The binder covers a surface of helices and loops, with exposed nonpolar side chains among charged ones, on the flavodoxin-like domain of NADPH-dependent diflavin oxidoreductase 1 from Cryptococcus neoformans var. neoformans serotype D.

Target sequence: PMILYASETGNAQDTAERVARAFRANGRAVTCLPMDQFPISALPHTYLLILLTSTHGRGDPPPAMLPLWTALLRSSLPEDILEDVHFALFGLGDSSYERFCYAGKMLLRRMEQLGATKMGEPAWGDERSPNGIEDAFLPWLQQTL

Starting minibinder, 77 residues: NEQKEEERRERIPEIIEFIFELISDIFDDLEEIYELKEKPDGKSKKTKKEIFKILMYIYGKLVLMKNDFKELISLLS

The predicted pose of the binder on its target:
Amino acid sequence: PMILYASETGNAQDTAERVARAFRANGRAVTCLPMDQFPISALPHTYLLILLTSTHGRGDPPPAMLPLWTALLRSSLPEDILEDVHFALFGLGDSSYERFCYAGKMLLRRMEQLGATKMGEPAWGDERSPNGIEDAFLPWLQQTL
Amino acid sequence: NEQKEEERRERIPEIIEFIFELISDIFDDLEEIYELKEKPDGKSKKTKKEIFKILMYIYGKLVLMKNDFKELISLLS
Repeated sequence: PMILYASETGNAQDTAERVARAFRANGRAVTCLPMDQFPISALPHTYLLILLTSTHGRGDPPPAMLPLWTALLRSSLPEDILEDVHFALFGLGDSSYERFCYAGKMLLRRMEQLGATKMGEPAWGDERSPNGIEDAFLPWLQQTL
Repeated sequence: NEQKEEERRERIPEIIEFIFELISDIFDDLEEIYELKEKPDGKSKKTKKEIFKILMYIYGKLVLMKNDFKELISLLS
């Protein structure tokens, strides 16, 4: 599996590395990279993809997400270009903002529009929850393993 | 088959709801651009860069919405 993450503050990176450690503890090799360091041409051939991204400000994607995001928006893409891709997604956000986890929600929808298949349900980590993002992250991680 | 048809029908309301969210968000983005242009520093390089960023965000929502409309047409045909 390929784990890709994006955040301004490092919170998605920390969480992504926890996912990687959990996979490795179960004997599964994984690669964990920032989204902007992943060669976009490899995406249609990445059969097992795990995405972690935060949302900033007024619903903005973090900078590391932008190269992937803009590539997925290209009008020349075949509608089924990601048909062989299976993905899980965890969004990090703060429910005090109106556009809670919006970067993740938009990425989710675009992946589906291009033919990708969800592995389980996406989850949305909320800094405002009693235990922060952990309330959503831990069940999502167990589902994803 | 019948299960596939049921899944298609269940998806229609989900897509419509998402389209309305996108429309609402685009209007909010346009209002933010208007407000930025009316500030005393509305013609500054910093403000123009911020407006361009919001325009690119709007573009992404329009792409999502266009493709959702295409899916709706397919499901209704």

All structures and outcomes here are computed predictions, and none has been checked by experiment. Each candidate mutates the binder and is compared with the parent sequence, the best design up to that point. Only a predicted gain is carried forward.

## Candidate 1

Binder Ile15 grazes target Arg109, Asp29 forms a salt bridge with target Arg99, and Asn67 rests against target Gln113. What do I15E, D29Q and N67Y do together?

Prediction: The calculation disfavors them. Glu15 pairs with target Arg109 and Tyr67 reaches target Glu79, Arg110 and Gln113, but Gln29 gives up the salt bridge, and binder Asp25 loses its backbone hydrogen bond to Arg99. These losses may outweigh the additions, though no mutation is tested separately.

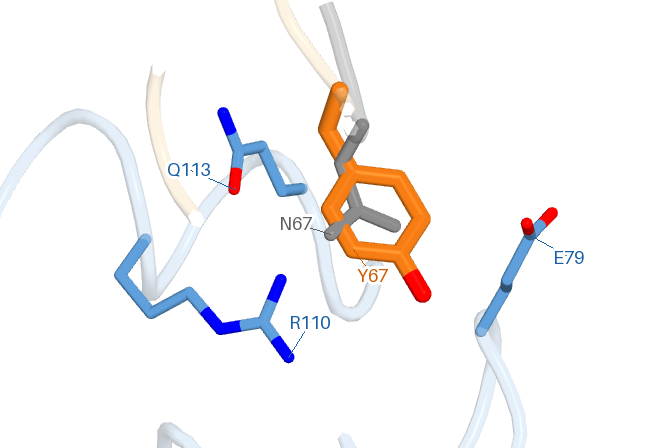
N67Y, with the old side chain in gray, the new one in orange, and target Glu79, Arg110 and Gln113 in blue. The close-ups each come from a single predicted structure, whose polar contacts are dashed; a bond that most other predictions lack is treated as absent in the text.

## Candidate 2

Binder Glu32 and Lys53 form salt bridges with target Arg58 and Asp60, respectively, while Leu64 sits against target Trp69, Met106 and Arg110. How do E32R, K53V and L64Y fare?

Prediction: This is a large predicted loss, and the binder cannot be placed reliably. Charge repulsion, lost salt bridges and crowding by tyrosine are all possible causes.

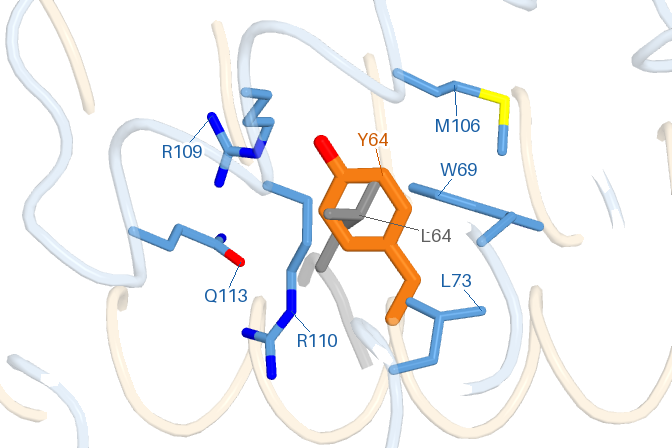
L64Y with target Trp69, Met106, Arg110 and their neighbors.

## Candidate 3

Asp25, in the binder's first helix, lies against target Arg99 and Tyr102, with a salt bridge to the former and hydrogen bonds to both. What follows from D25M?

Prediction: The mutation is favored by the calculation and enters the parent sequence. Met25 contacts target Gly59, Arg99 and Tyr102, while binder Glu21 and Ser24 take up polar bonds to Arg99 and binder Asp29 loses its salt bridge. A nonpolar side chain probably suits the tyrosine ring and the arginine's hydrocarbon stem, leaving neighbors to meet the charge.

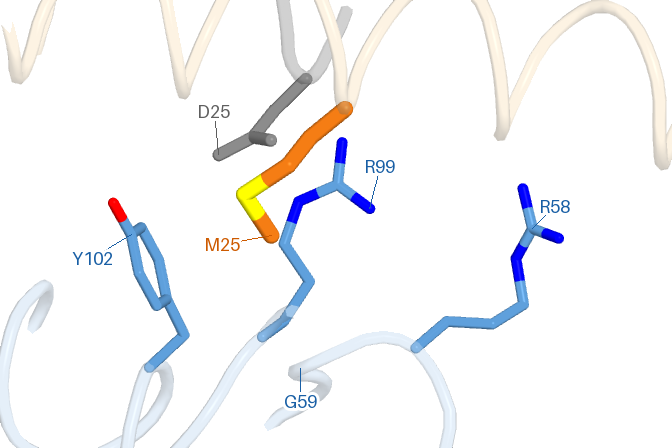
D25M with target Arg58, Gly59, Arg99 and Tyr102.

## Candidate 4

Tyr59, in the binder's second helix, only brushes target Leu73. Does Y59R matter?

Prediction: The result is essentially unchanged. Arg59 skims target Leu73 and Ser75, suggesting a peripheral position where neither side chain contributes much.

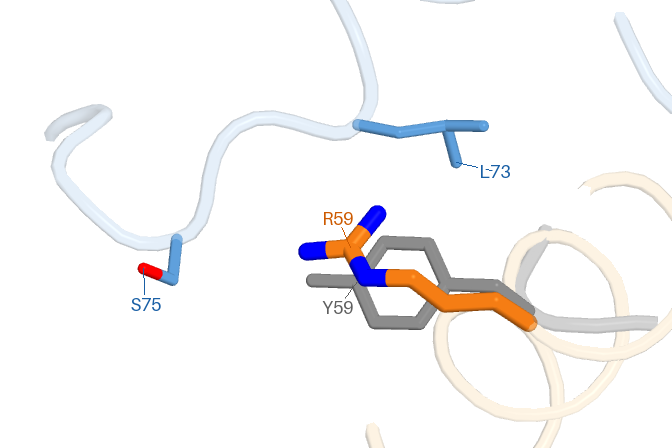
Y59R beside target Leu73 and Ser75.

## Candidate 5

Binder Tyr57 lies on target Asp60 and Pro61, Lys61 lightly touches target Asp60 and Met106, and Lys70 pairs with target Glu79. What is the effect of Y57W, K61R and K70L?

Prediction: The set is strongly disfavored. Trp57 shifts to target Pro61 and Leu66, Arg61 hardly reaches Asp60, and Leu70 loses the salt bridge. The bulkier tryptophan or arginine may fit poorly, but the contacts single out no cause.

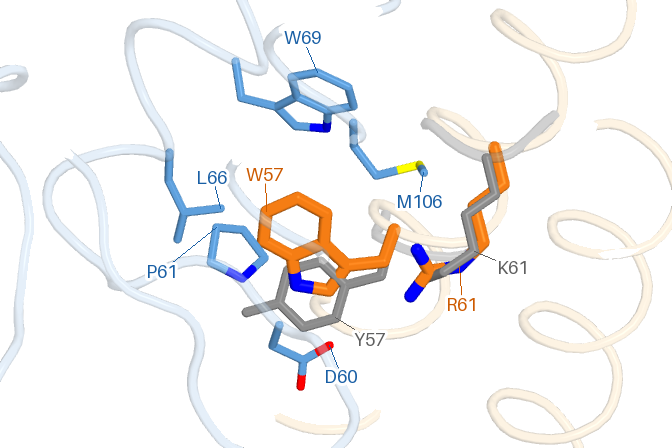
Y57W and K61R with target Asp60, Pro61, Leu66, Trp69 and Met106.

## Candidate 6

Binder Ser24 hydrogen-bonds to target Arg99, while Glu32 and Lys70 hold their salt bridges to target Arg58 and Glu79. What happens with S24A, E32S and K70V?

Prediction: There is no appreciable change, although all three bonds disappear. Exposed polar pairs often add little because water competes for them. The lost Lys70 bridge therefore seems an unlikely explanation for candidate 5.

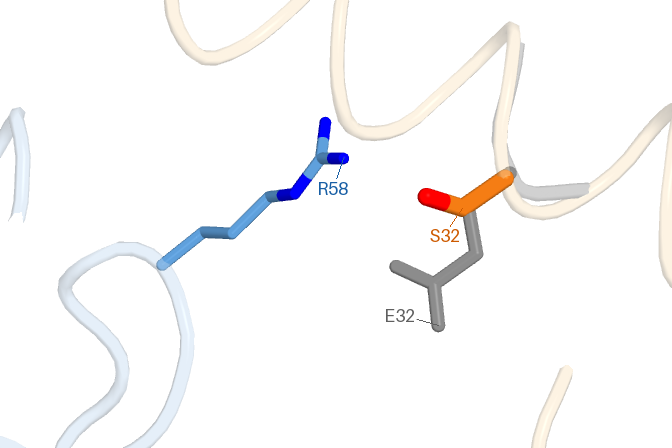
E32S beside target Arg58.

## Candidate 7

Met56, in the binder's second helix, has no consistent contact with the target. How does M56F compare?

Prediction: It brings a predicted gain and joins Met25 in the parent sequence. Phe56 settles against target Thr70 and Leu73. Its rigid ring likely covers nonpolar surface that the flexible methionine leaves open.

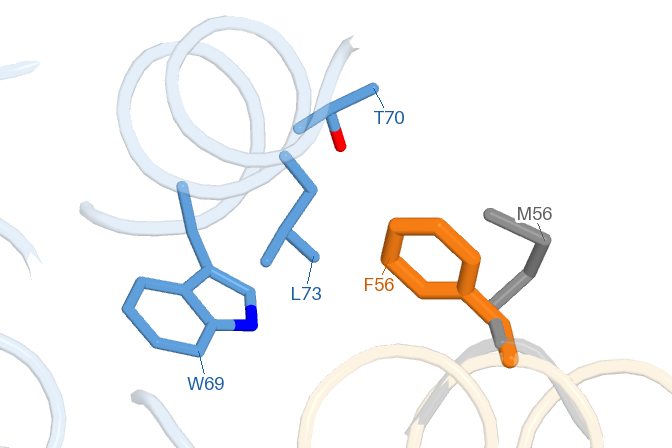
M56F with target Trp69, Thr70 and Leu73.

## Candidate 8

Binder Glu32 both leans on target Arg58 and pairs with its charge. What does E32Y do?

Prediction: The candidate comes out level with the parent sequence. Tyr32 still lies against Arg58 without the salt bridge, further suggesting that this charge pair is dispensable.

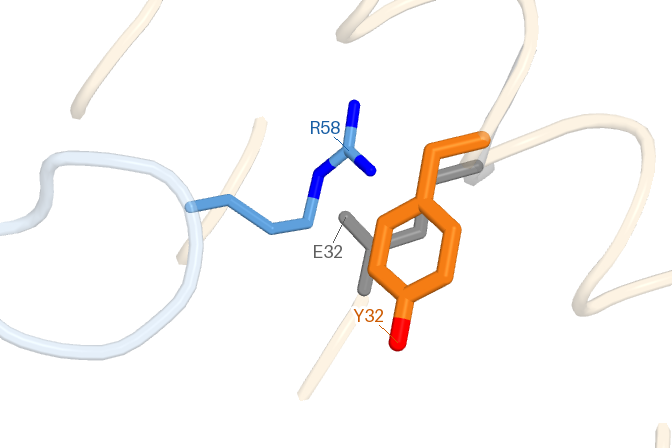
E32Y beside target Arg58.

## Candidate 9

Gly60, in the binder's second helix, makes only glancing contact with target Leu73. What comes of G60A?

Prediction: The calculation has no clear preference, so glycine stays. Ala60 meets target Trp69 and Leu73, and binder Phe56 also reaches Trp69. There appears to be room for a methyl group, but the contacts do not explain why it earns nothing.

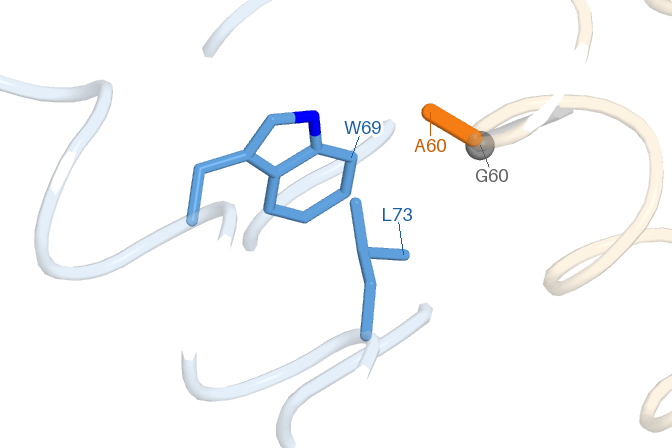
G60A with target Trp69 and Leu73.

## Candidate 10

Binder Leu64 nestles among target Trp69, Met106 and Arg110 and makes a backbone hydrogen bond to target Gln113. How does L64N fare?

Prediction: A large predicted loss follows. Asn64 keeps only faint contact with all four residues. A polar amide is probably a poor substitute for leucine's branched hydrocarbon in this largely nonpolar site.

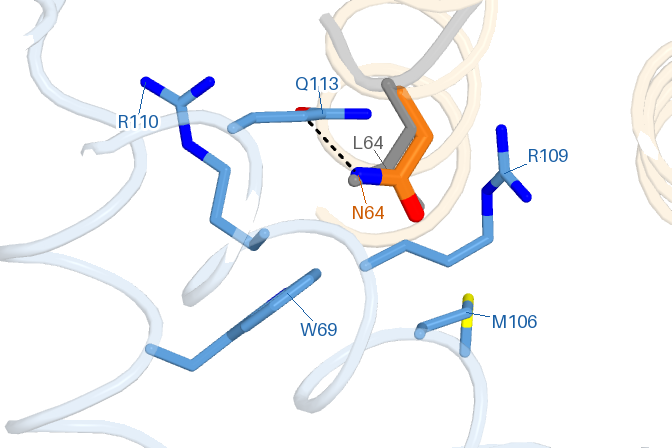
L64N with target Trp69, Met106, Arg109, Arg110 and Gln113.

## Candidate 11

One helical turn along, binder Asn67 rests on target Gln113. What is the effect of N67G?

Prediction: The effect is neutral. Gly67 scarcely touches Gln113, so the asparagine's contact seems to contribute little.

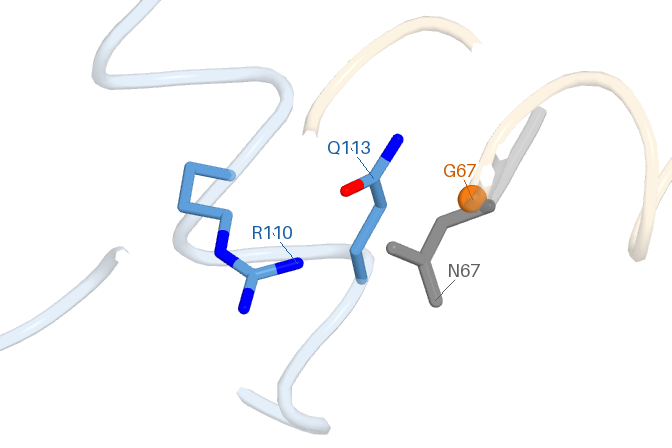
N67G with target Arg110 and Gln113.

## Candidate 12

Binder Glu21 contacts and hydrogen-bonds to target Tyr102, Ser24 bonds to target Arg99, and Tyr57 covers target Asp60 and Pro61. What do E21D, S24E and Y57H yield?

Prediction: Neither gain nor loss emerges. Asp21 preserves the Tyr102 contacts, and His57 keeps Asp60. Glu24 forms a salt bridge with Arg99 but approaches target Glu98, so attraction and repulsion may cancel.

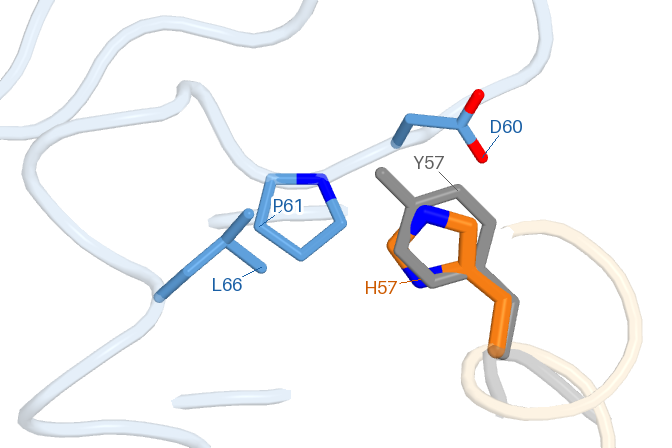
Y57H with target Asp60, Pro61 and Leu66.

## Candidate 13

Binder Glu10 has no lasting target contact, Glu21 bonds to target Tyr102, and Gly60 grazes target Leu73. What happens when E10A, E21D and G60A are combined?

Prediction: They leave the outcome about the same. Ala10 stays off the interface, Asp21 adds a salt bridge to target Arg99, and Ala60 again meets target Trp69 and Leu73. Lost packing at target Pro61 and Arg109 may offset these additions.

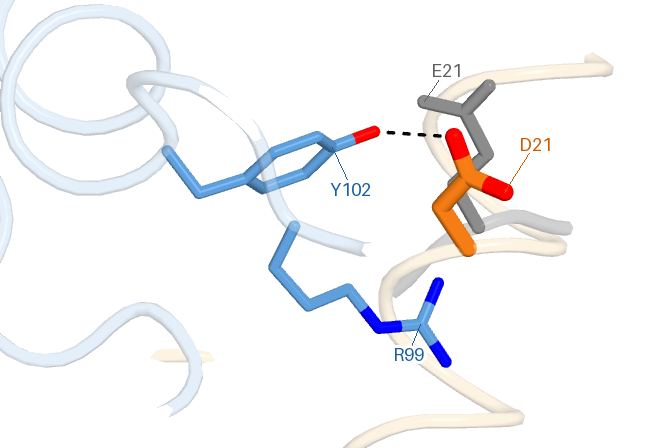
E21D with target Arg99 and Tyr102.

## Candidate 14

Binder Met25 lies against target Arg99 and Tyr102, Asp29 now brushes target Arg58, and Leu64 sits among target Trp69, Met106 and Arg110. How do M25D, D29Q and L64Y compare?

Prediction: The calculation heavily disfavors them and finds no dependable binding arrangement. Reversing the earlier gain at position 25 may contribute. Both candidates carrying Tyr64 fare this way, which casts suspicion on it without isolating it.

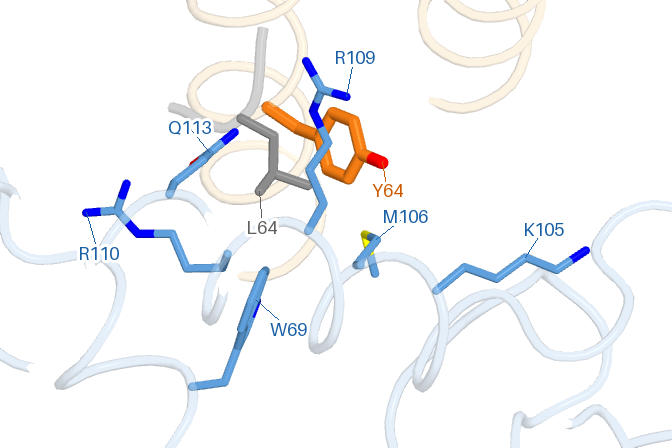
L64Y with target Trp69, Met106, Arg110 and nearby residues.

## Candidate 15

What does L64H alone do, given binder Leu64's contacts with target Trp69, Met106 and Arg110?

Prediction: The predicted loss is large, and the binder's placement is too uncertain to read contacts from. Histidine is flat and polar, so together with the asparagine result this suggests a need for leucine's nonpolar character, and perhaps its shape.

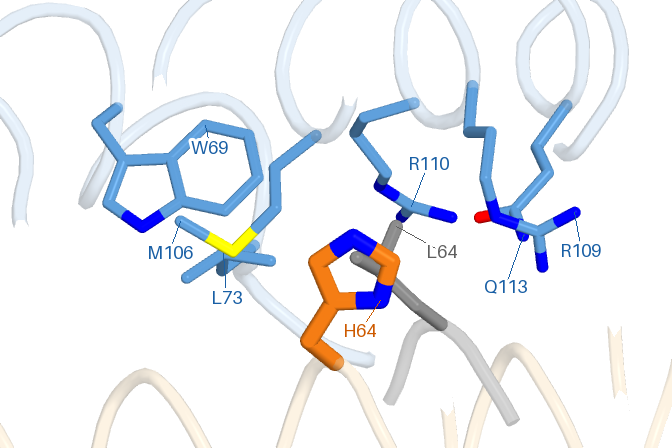
L64H with target Trp69, Leu73, Met106, Arg109, Arg110 and Gln113.

## Candidate 16

Ile15, in the binder's first helix, has no persistent target contact in the parent sequence. Does I15L make a difference?

Prediction: It makes hardly any. Leu15 just reaches target Arg109, probably too lightly for an exchange of similar side chains to register.

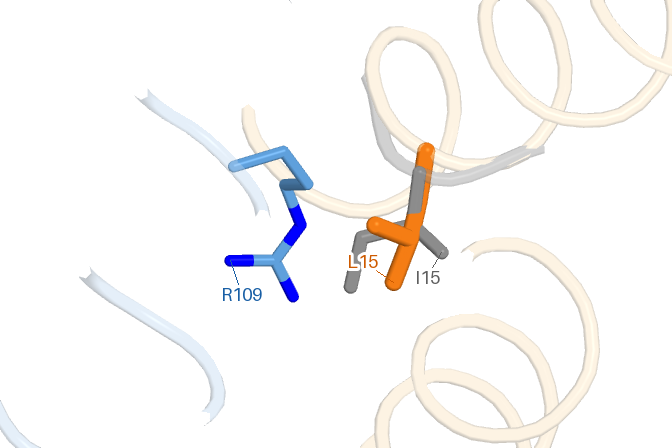
I15L beside target Arg109.

## Candidate 17

Binder Ser24 hydrogen-bonds to target Arg99. What does S24A do by itself?

Prediction: The outcome holds steady. Ala24 loses the bond and retains only a slight touch, which agrees with candidate 6 in suggesting that the hydroxyl is unnecessary.

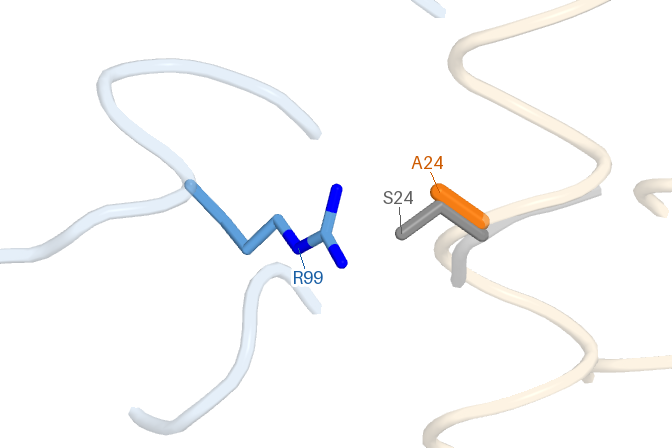
S24A beside target Arg99.

## Candidate 18

Binder Met25 contacts target Arg99 and Tyr102, Tyr57 contacts target Asp60 and Pro61, and Ser74 has no regular target partner. What results from M25F, Y57H and S74R?

Prediction: The combination is favored by the calculation, and all three mutations are kept. Phe25 spreads over target Glu98, Arg99 and Tyr102, with a backbone hydrogen bond to Arg99, while binder Phe18 and Leu22 also close on Tyr102. His57 keeps the old contacts and Arg74 makes no steady ones. The gain comes despite lost salt bridges from binder Asp28 and Glu71. Fuller packing around Tyr102 is a plausible reason, although M25F is never tested alone.

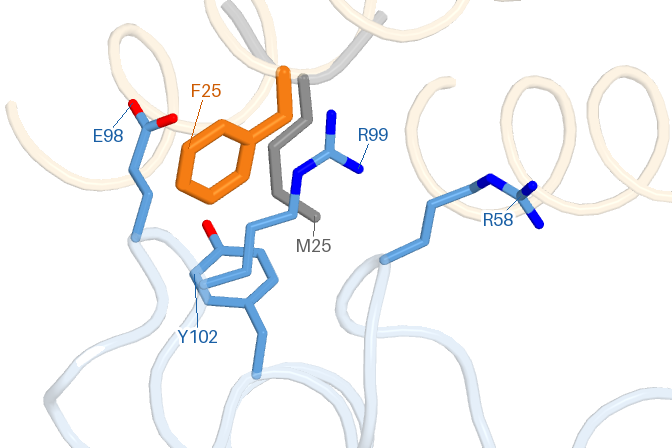
M25F with target Arg58, Glu98, Arg99 and Tyr102.

## What the predictions favor

Candidate 18 is the best design overall. It differs from the start by D25F, M56F, Y57H and S74R, with a large predicted gain and a confidently modelled interface.

Final sequence: NEQKEEERRERIPEIIEFIFELISFIFDDLEEIYELKEKPDGKSKKTKKEIFKILFHIYGKLVLMKNDFKELIRLLS

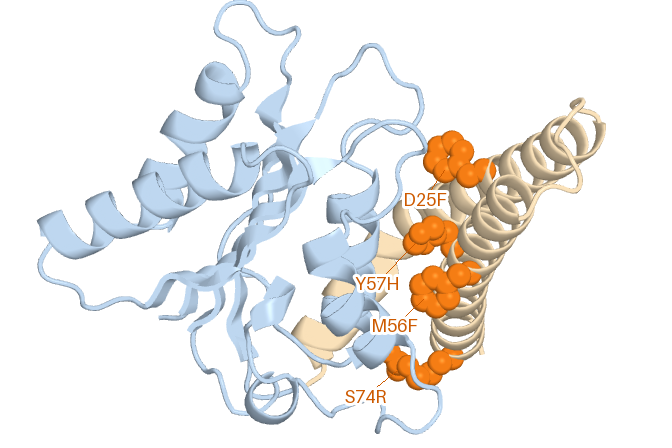
The final complex, with the target in pale blue, the binder in pale orange, and side chains that differ from the start as orange spheres.

The predictions favor nonpolar side chains at three binder positions. Position 64 calls for leucine against target Trp69, Met106 and Arg110. Position 25 does better with methionine than aspartate beside target Arg99 and Tyr102, and holds phenylalanine in the best combination. At position 56, phenylalanine reaches target Thr70 and Leu73.

The polar contacts of binder positions 24, 32, 67 and 70 appear replaceable, and position 57 accepts tyrosine or histidine. Extra contacts alone do not ensure a predicted gain. The calculations argue against asparagine or histidine at position 64 and, less directly, against tyrosine there or the combination of Trp57, Arg61 and Leu70 in the binder.